User: The target is a barstar family protein from an unclassified Lewinella: MRTIELDGTAFDDLEGFYNEVERKLTSGLDWRVGHNLDAFNDILYGGFGVHEPHEAVNLIWRHSGRSQQVLGWPETEKYWATKVRTFHPNNRHIALARLESAKRQDGPTLYEMLCSIIREHPSLTLMEE

The starting binder is a nanobody, numbered sequentially: QVQLVESGGGLVQAGGTLKLSCAASGSISSFSYLAWYRQAPGKQRELVASILRGRIFYYADSVKGRFTISKDNAENTLYLRMNSLKPEDTAVYYCKASLRLDGLSFKYWGQGTQVTVSS

The two are predicted to dock like this:
Amino acid sequence: MRTIELDGTAFDDLEGFYNEVERKLTSGLDWRVGHNLDAFNDILYGGFGVHEPHEAVNLIWRHSGRSQQVLGWPETEKYWATKVRTFHPNNRHIALARLESAKRQDGPTLYEMLCSIIREHPSLTLMEE
Amino acid sequence: QVQLVESGGGLVQAGGTLKLSCAASGSISSFSYLAWYRQAPGKQRELVASILRGRIFYYADSVKGRFTISKDNAENTLYLRMNSLKPEDTAVYYCKASLRLDGLSFKYWGQGTQVTVSS
């Protein structure tokens, strides 16, 4: 079983997280995957340069406590504020509701959203360290 | 919101062929991930085959060369053609459709169709 590590000291925001994903999960590609949650989810299926499609992987999130802080409520609010402007019109009301929830510190942080995405992939075992 | 309905299961002799269909109530072209899973009695649900972003992505080793996944966007239907069926292929077969759009997760499962392969 392959082990892949995400280094929680290597990023301070969501864009930095996407860069760490590129370094650790797509380093075998000769092209660049988009910096968004949809692309992140696709990468987790495998076949993007590092692990194979549906390969069983231990995914270790090093210094996850730091990541909980840097991807906490301020970054979560920033994320949804941007998405209010950029979502497809049919989904904009969802972004507005999520922005309001983030302002109340209700619902998931970005950190929790990223972990939830990882955990939707049964071939991956997420270890927060 | 989207309903998935499997059909085409049944009883078949070993060596036989079945074609499963999964009809979607919405546009199947909207889903980035489409898959067939199966669950034999007393076993965990296992992935059989999948399509990611419109391309064949995965086949389980136990079905490679025997099963073919495909889709028809115009008919909003996912297919699994199963050749050279074996008793160990006996299971309830489920279709799954999912996508992530703007960071939002949408996942749908069918109710399943029984495939029984007699020796």

All structures and binding outcomes here are computed predictions, not measurements.

The binder's Arg53, in CDR2, forms a salt bridge with target Asp42, while Leu101, in CDR3, grazes target Asp38 and Asn91. With Arg53Tyr and Leu101Ile, how would it fare against the starting design, our reference?

Model: Likely worse, with no reliable pose predicted. Tyrosine cannot replace the charge pairing with Asp42, a plausible cost, though either mutation could be responsible.

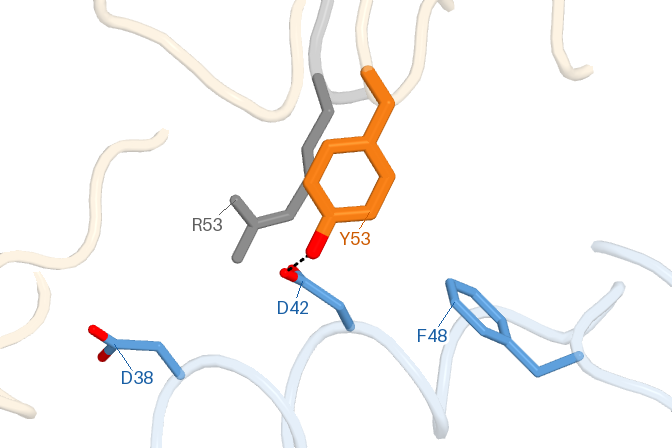
Arg53Tyr near target Asp38, Asp42 and Phe48, with the old side chain gray, the new one orange and target residues blue. The close-ups each come from a single predicted structure, whose polar contacts are dashed; a bond that most other predictions lack is treated as absent in the text.

User: Phe57, in CDR2, rests on target Tyr45, Gly46, Pro53 and His54, and Lys107, in CDR3, just reaches target Glu120. Would Phe57Ile with Lys107His make the binder better?

Model: Probably not; it looks worse, and its placement is uncertain. Losing a broad aromatic face or a positive charge near Glu120 might explain this.

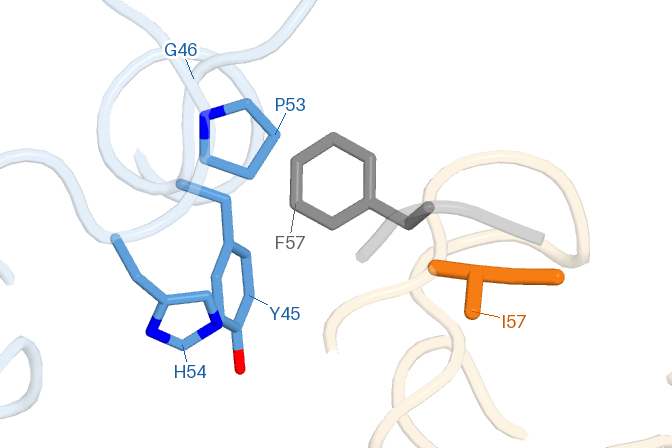
Phe57Ile beside target Tyr45, Gly46, Pro53 and His54.

User: In CDR3, Asp102 touches target Phe87 and hydrogen-bonds through its backbone to target Asp38, despite their like charges. Gly103 brushes target Leu37 and Tyr79. Would Asp102Ser with Gly103Ser hurt the binder's grip?

Model: Yes, it is predicted to weaken binding. No dependable pose emerges, so contacts cannot explain why relieving the like-charge pairing fails to help here.

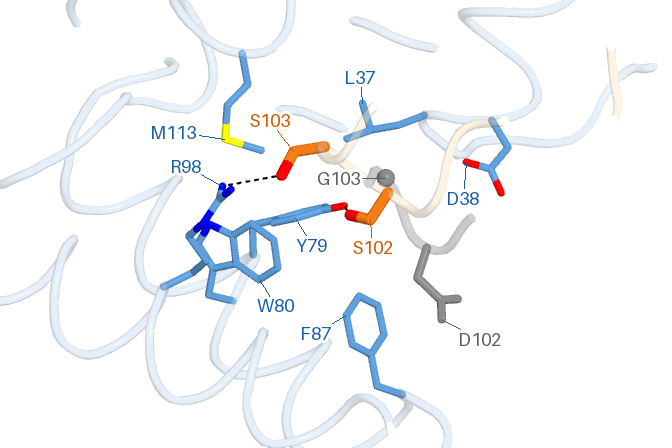
Asp102Ser and Gly103Ser near target Leu37, Asp38, Tyr79 and Phe87.

User: Tyr33, in CDR1, packs against target Tyr45 and His54, hydrogen-bonding to the latter. Leu104, in CDR3, lies against target Phe87 and Ile94. Does Tyr33Asp with Leu104Tyr retain, exceed or fall short of the reference's binding?

Model: It is predicted to fall short, without a convincing pose. Aspartate may sacrifice ring packing, or tyrosine may crowd the leucine's site.

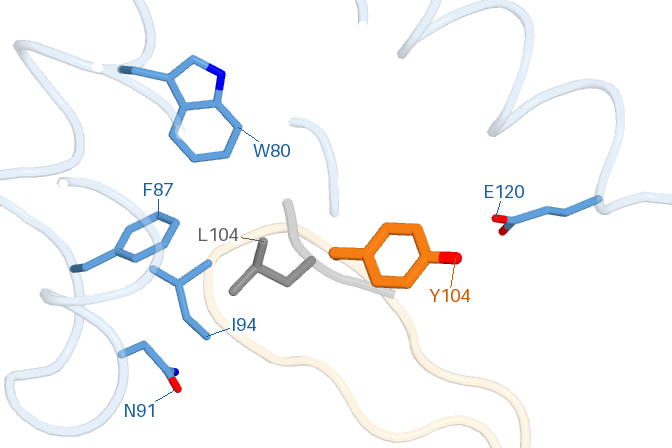
Leu104Tyr overlaid on the reference's pose, near target Phe87, Asn91 and Ile94.

User: Leu101 and Gly103 only skim the target, the first at Asp38 and Asn91, the second at Leu37 and Tyr79. How would a candidate carrying Leu101Glu and Gly103Tyr fare?

Model: Likely far better, and it becomes the reference. Glu101 hydrogen-bonds to target Asn91, while Tyr103 nestles against target Leu37, Trp80, Met113 and Ile117. The ring seems to fill a hydrophobic pocket that glycine leaves empty, although the mutations' shares cannot be separated.

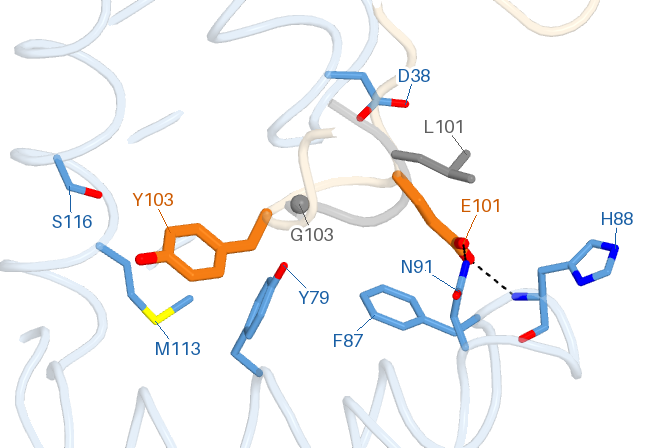
Gly103Tyr and Leu101Glu near target Tyr79, Asn91 and Met113.

User: In this reference, the binder's Tyr33 leans on target Tyr45. Would Tyr33Glu improve things?

Model: Probably not; it looks far worse and yields no trustworthy pose. This lone mutation suggests that an acid is a poor substitute for ring-on-ring packing, consistent with the Tyr33Asp candidate.

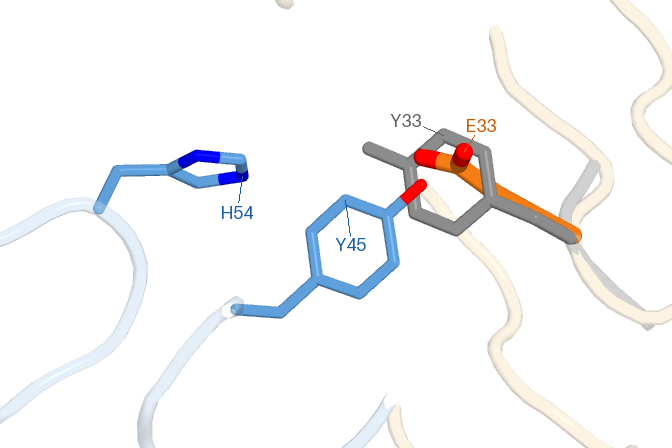
Tyr33Glu overlaid on the reference's pose, beside target Tyr45 and His54.

User: Glu101 hydrogen-bonds to target Asn91. Asp102 still meets target Asp38 and Phe87, and now forms a salt bridge with target Lys83. Would Glu101Thr with Asp102Ile loosen the grip?

Model: Yes, predicted binding is much weaker, and the pose is unresolved. Threonine may be too short to reach Asn91, or branched isoleucine may sit awkwardly in the loop.

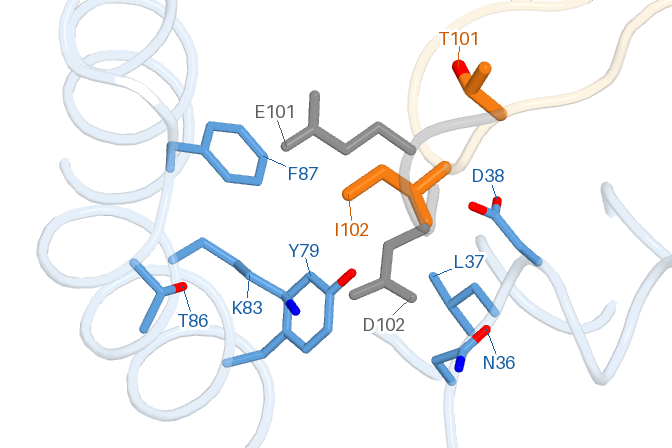
Asp102Ile and Glu101Thr near target Asp38, Lys83 and Phe87.

User: Asp102Gly alone removes the side chain lying by target Asp38, Lys83 and Phe87. Does it retain, exceed or fall short of the reference's binding?

Model: It is predicted to exceed it by a wide margin, and becomes the reference. Gly102 keeps the backbone bond to Asp38 while giving up the Lys83 salt bridge and Phe87 contact. The binder's Tyr103 trades target Leu37 for Arg98. Relief of repulsion from Asp38 may help, but the serine and isoleucine candidates also remove that charge, so glycine's small size or flexibility may matter too.

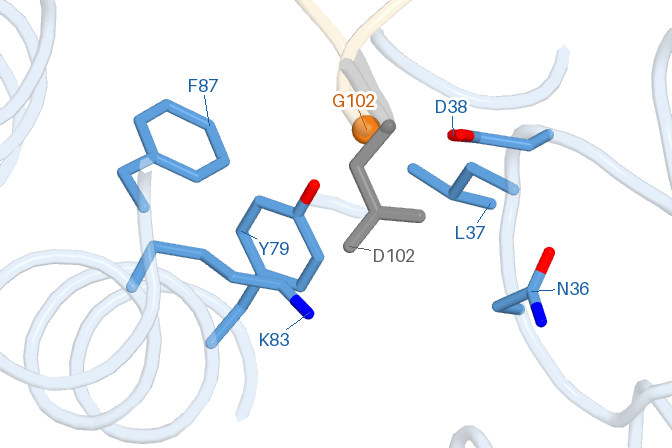
Asp102Gly beside target Asp38, Lys83 and Phe87.

User: Leu52, in CDR2, sits against target Tyr45 and Phe48, while Leu99, in CDR3, has no steady target contact. How would Leu52Val with Leu99Arg fare?

Model: Likely better, so both carry forward into the reference. Val52 keeps those partners and adds target Asp42, while Arg99 makes no lasting contact. The binder's Ser32, Ser50 and Arg53 gain hydrogen bonds to target Asp42, His54 and the Val33 backbone, respectively, while its Phe57 leaves target Tyr45, Gly46 and Pro53. Smaller valine may let CDR2 resettle, though Arg99 could act indirectly.

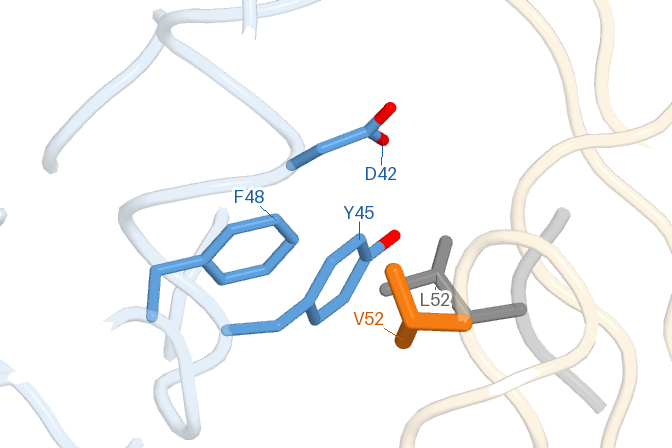
Leu52Val beside target Asp42, Tyr45 and Phe48.

User: Ile56, in CDR2, touches target Gly47 and Phe48. Tyr103 contacts target Tyr79, Trp80, Arg98, Met113 and Ile117, and hydrogen-bonds to target Ser116. Would Ile56Asn with Tyr103Leu be an improvement?

Model: Probably not; it looks far worse. Asn56 keeps its packing and adds hydrogen bonds to the backbone of target Gly46 and Gly47. Leu103 picks up target Leu37 but loses Arg98, Ser116 and Ile117. An underfilled pocket is a plausible cause, as is the cost of burying polar asparagine.

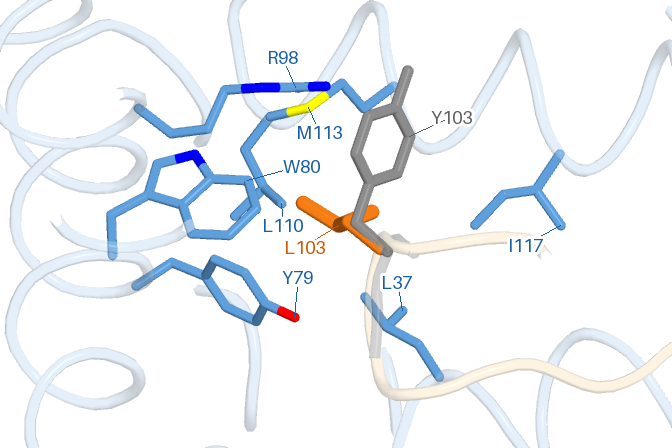
Tyr103Leu among target Leu37, Trp80, Arg98, Met113 and Ile117.

User: Tyr103 occupies that pocket, and Phe106, also in CDR3, grazes target Asn91. Would Tyr103Trp with Phe106Tyr hurt the grip?

Model: No, predicted binding holds about steady, and the reference stays. Trp103 packs against target Tyr79, Trp80, Met113, Ser116 and Ile117, without the Arg98 contact or Ser116 hydrogen bond. Tyr106 hydrogen-bonds to Asn91. The pocket seems to accept another large ring, though a gain and a loss could be cancelling.

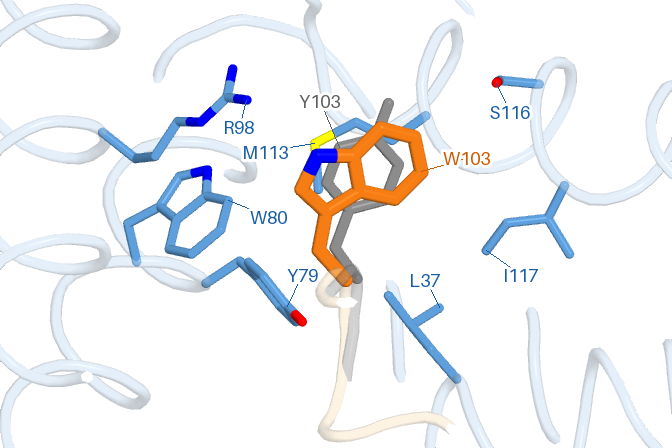
Tyr103Trp among target Tyr79, Trp80, Met113, Ser116 and Ile117.

User: Arg100, in CDR3, lies along target Asp38, Asn41 and Ile117, and both it and Lys107 form salt bridges with target Glu120. Does Arg100Phe with Lys107Glu retain, exceed or fall short of the reference's binding?

Model: It is expected to fall far short. Phe100 keeps the packing, but both salt bridges vanish, and Glu107 finds no steady partner. The binder's Glu101 also loses target Phe87 and His88. Packing alone apparently cannot replace positive charge beside Glu120.

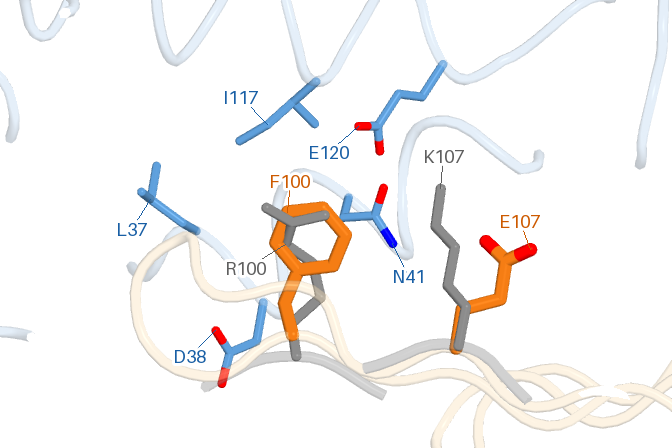
Arg100Phe and Lys107Glu near target Asp38, Asn41, Ile117 and Glu120.

User: Arg53 pairs with target Asp42, touches Phe48 and bonds to the Val33 backbone, while Tyr103 fills the pocket by target Trp80. How would Arg53Met with Tyr103Leu fare?

Model: Likely far worse. Met53 packs against target Val33, Ala39, Asp42 and Phe48 but makes neither polar bond. Leu103 keeps target Ile117 this time and gains Leu37, yet again lacks Arg98 and Ser116. Both leucine candidates do badly, which casts suspicion on leucine without isolating it.

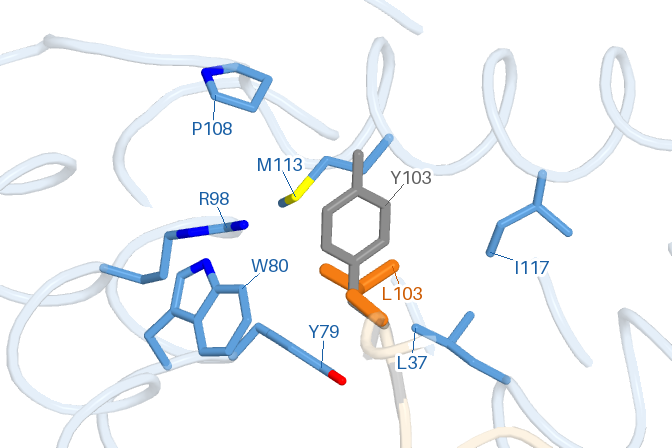
Tyr103Leu among target Leu37, Tyr79, Trp80, Met113 and Ile117.

User: Gly102 bonds through its backbone to target Asp38, and Tyr103 does so to target Tyr79 while filling the pocket. Would Gly102Asp with Tyr103Gly make the binder better?

Model: Probably not; it looks worse. Both backbone bonds survive and Asp102 regains target Lys83 and Phe87, but the pocket packing disappears and like charges meet again at Asp38. Both losses probably count.

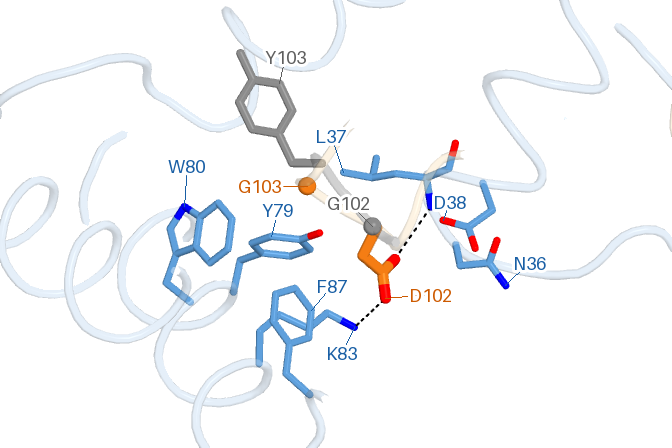
Tyr103Gly and Gly102Asp near target Asp38, Tyr79, Trp80 and Lys83.

User: Ser32, in CDR1, hydrogen-bonds to target Asp42, and Arg55, in CDR2, rests on target Trp31. Would Ser32Tyr with Arg55Trp hurt the grip?

Model: Yes, it is predicted to weaken binding greatly. Tyr32 bonds to target Asn41 instead, and Trp55 moves to target Phe48. The binder's Ser50 loses target His54, and its Val52 loses target Asp42 and Phe48, suggesting that the added bulk disturbs CDR2's fit.

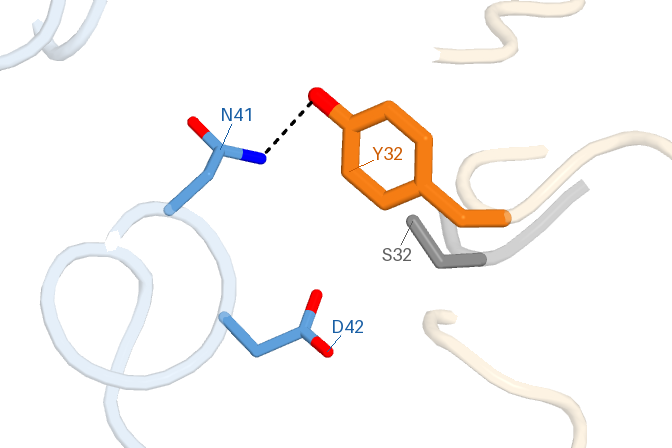
Ser32Tyr beside target Asn41 and Asp42.

User: Which design comes out best overall?

Model: The one combining Leu52Val, Leu99Arg, Leu101Glu, Asp102Gly and Gly103Tyr, predicted to bind far better than the starting design, with a confidently modelled interface: QVQLVESGGGLVQAGGTLKLSCAASGSISSFSYLAWYRQAPGKQRELVASIVRGRIFYYADSVKGRFTISKDNAENTLYLRMNSLKPEDTAVYYCKASRREGYLSFKYWGQGTQVTVSS

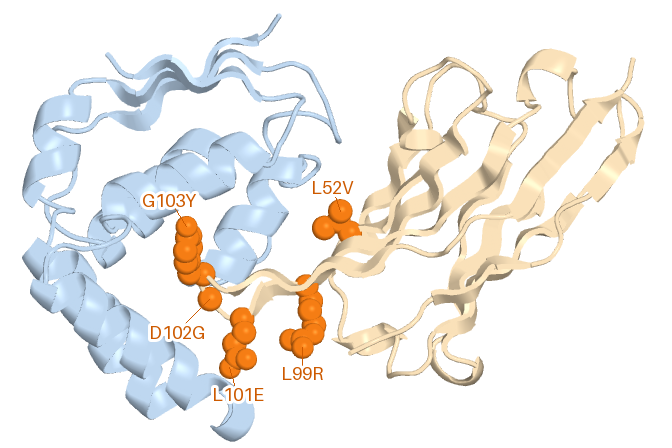
The final complex, with the target pale blue, the binder pale orange and side chains that differ from the start as orange spheres.

User: What does this target want from a binder?

Model: In CDR3, the predictions favor a large aromatic at 103, filling the pocket lined by target Tyr79, Trp80, Met113 and Ile117, and glycine at 102 beside target Asp38. They also favor Glu101 reaching target Asn91, Leu104 against target Phe87 and Ile94, and positive residues at 100 and 107 facing target Glu120.

In CDR1 and CDR2, they favor tyrosine at 33 and compact valine at 52 against target Tyr45, with a small serine at 32 and arginine at 53 engaging target Asp42.

They disfavor acids at 33 and 102, leucine or glycine at 103, added bulk at 32 and 55, and giving up the salt bridges to target Asp42 and Glu120. Only the preferences at 33 and 102 rest on single mutations; the others are inferred from paired changes.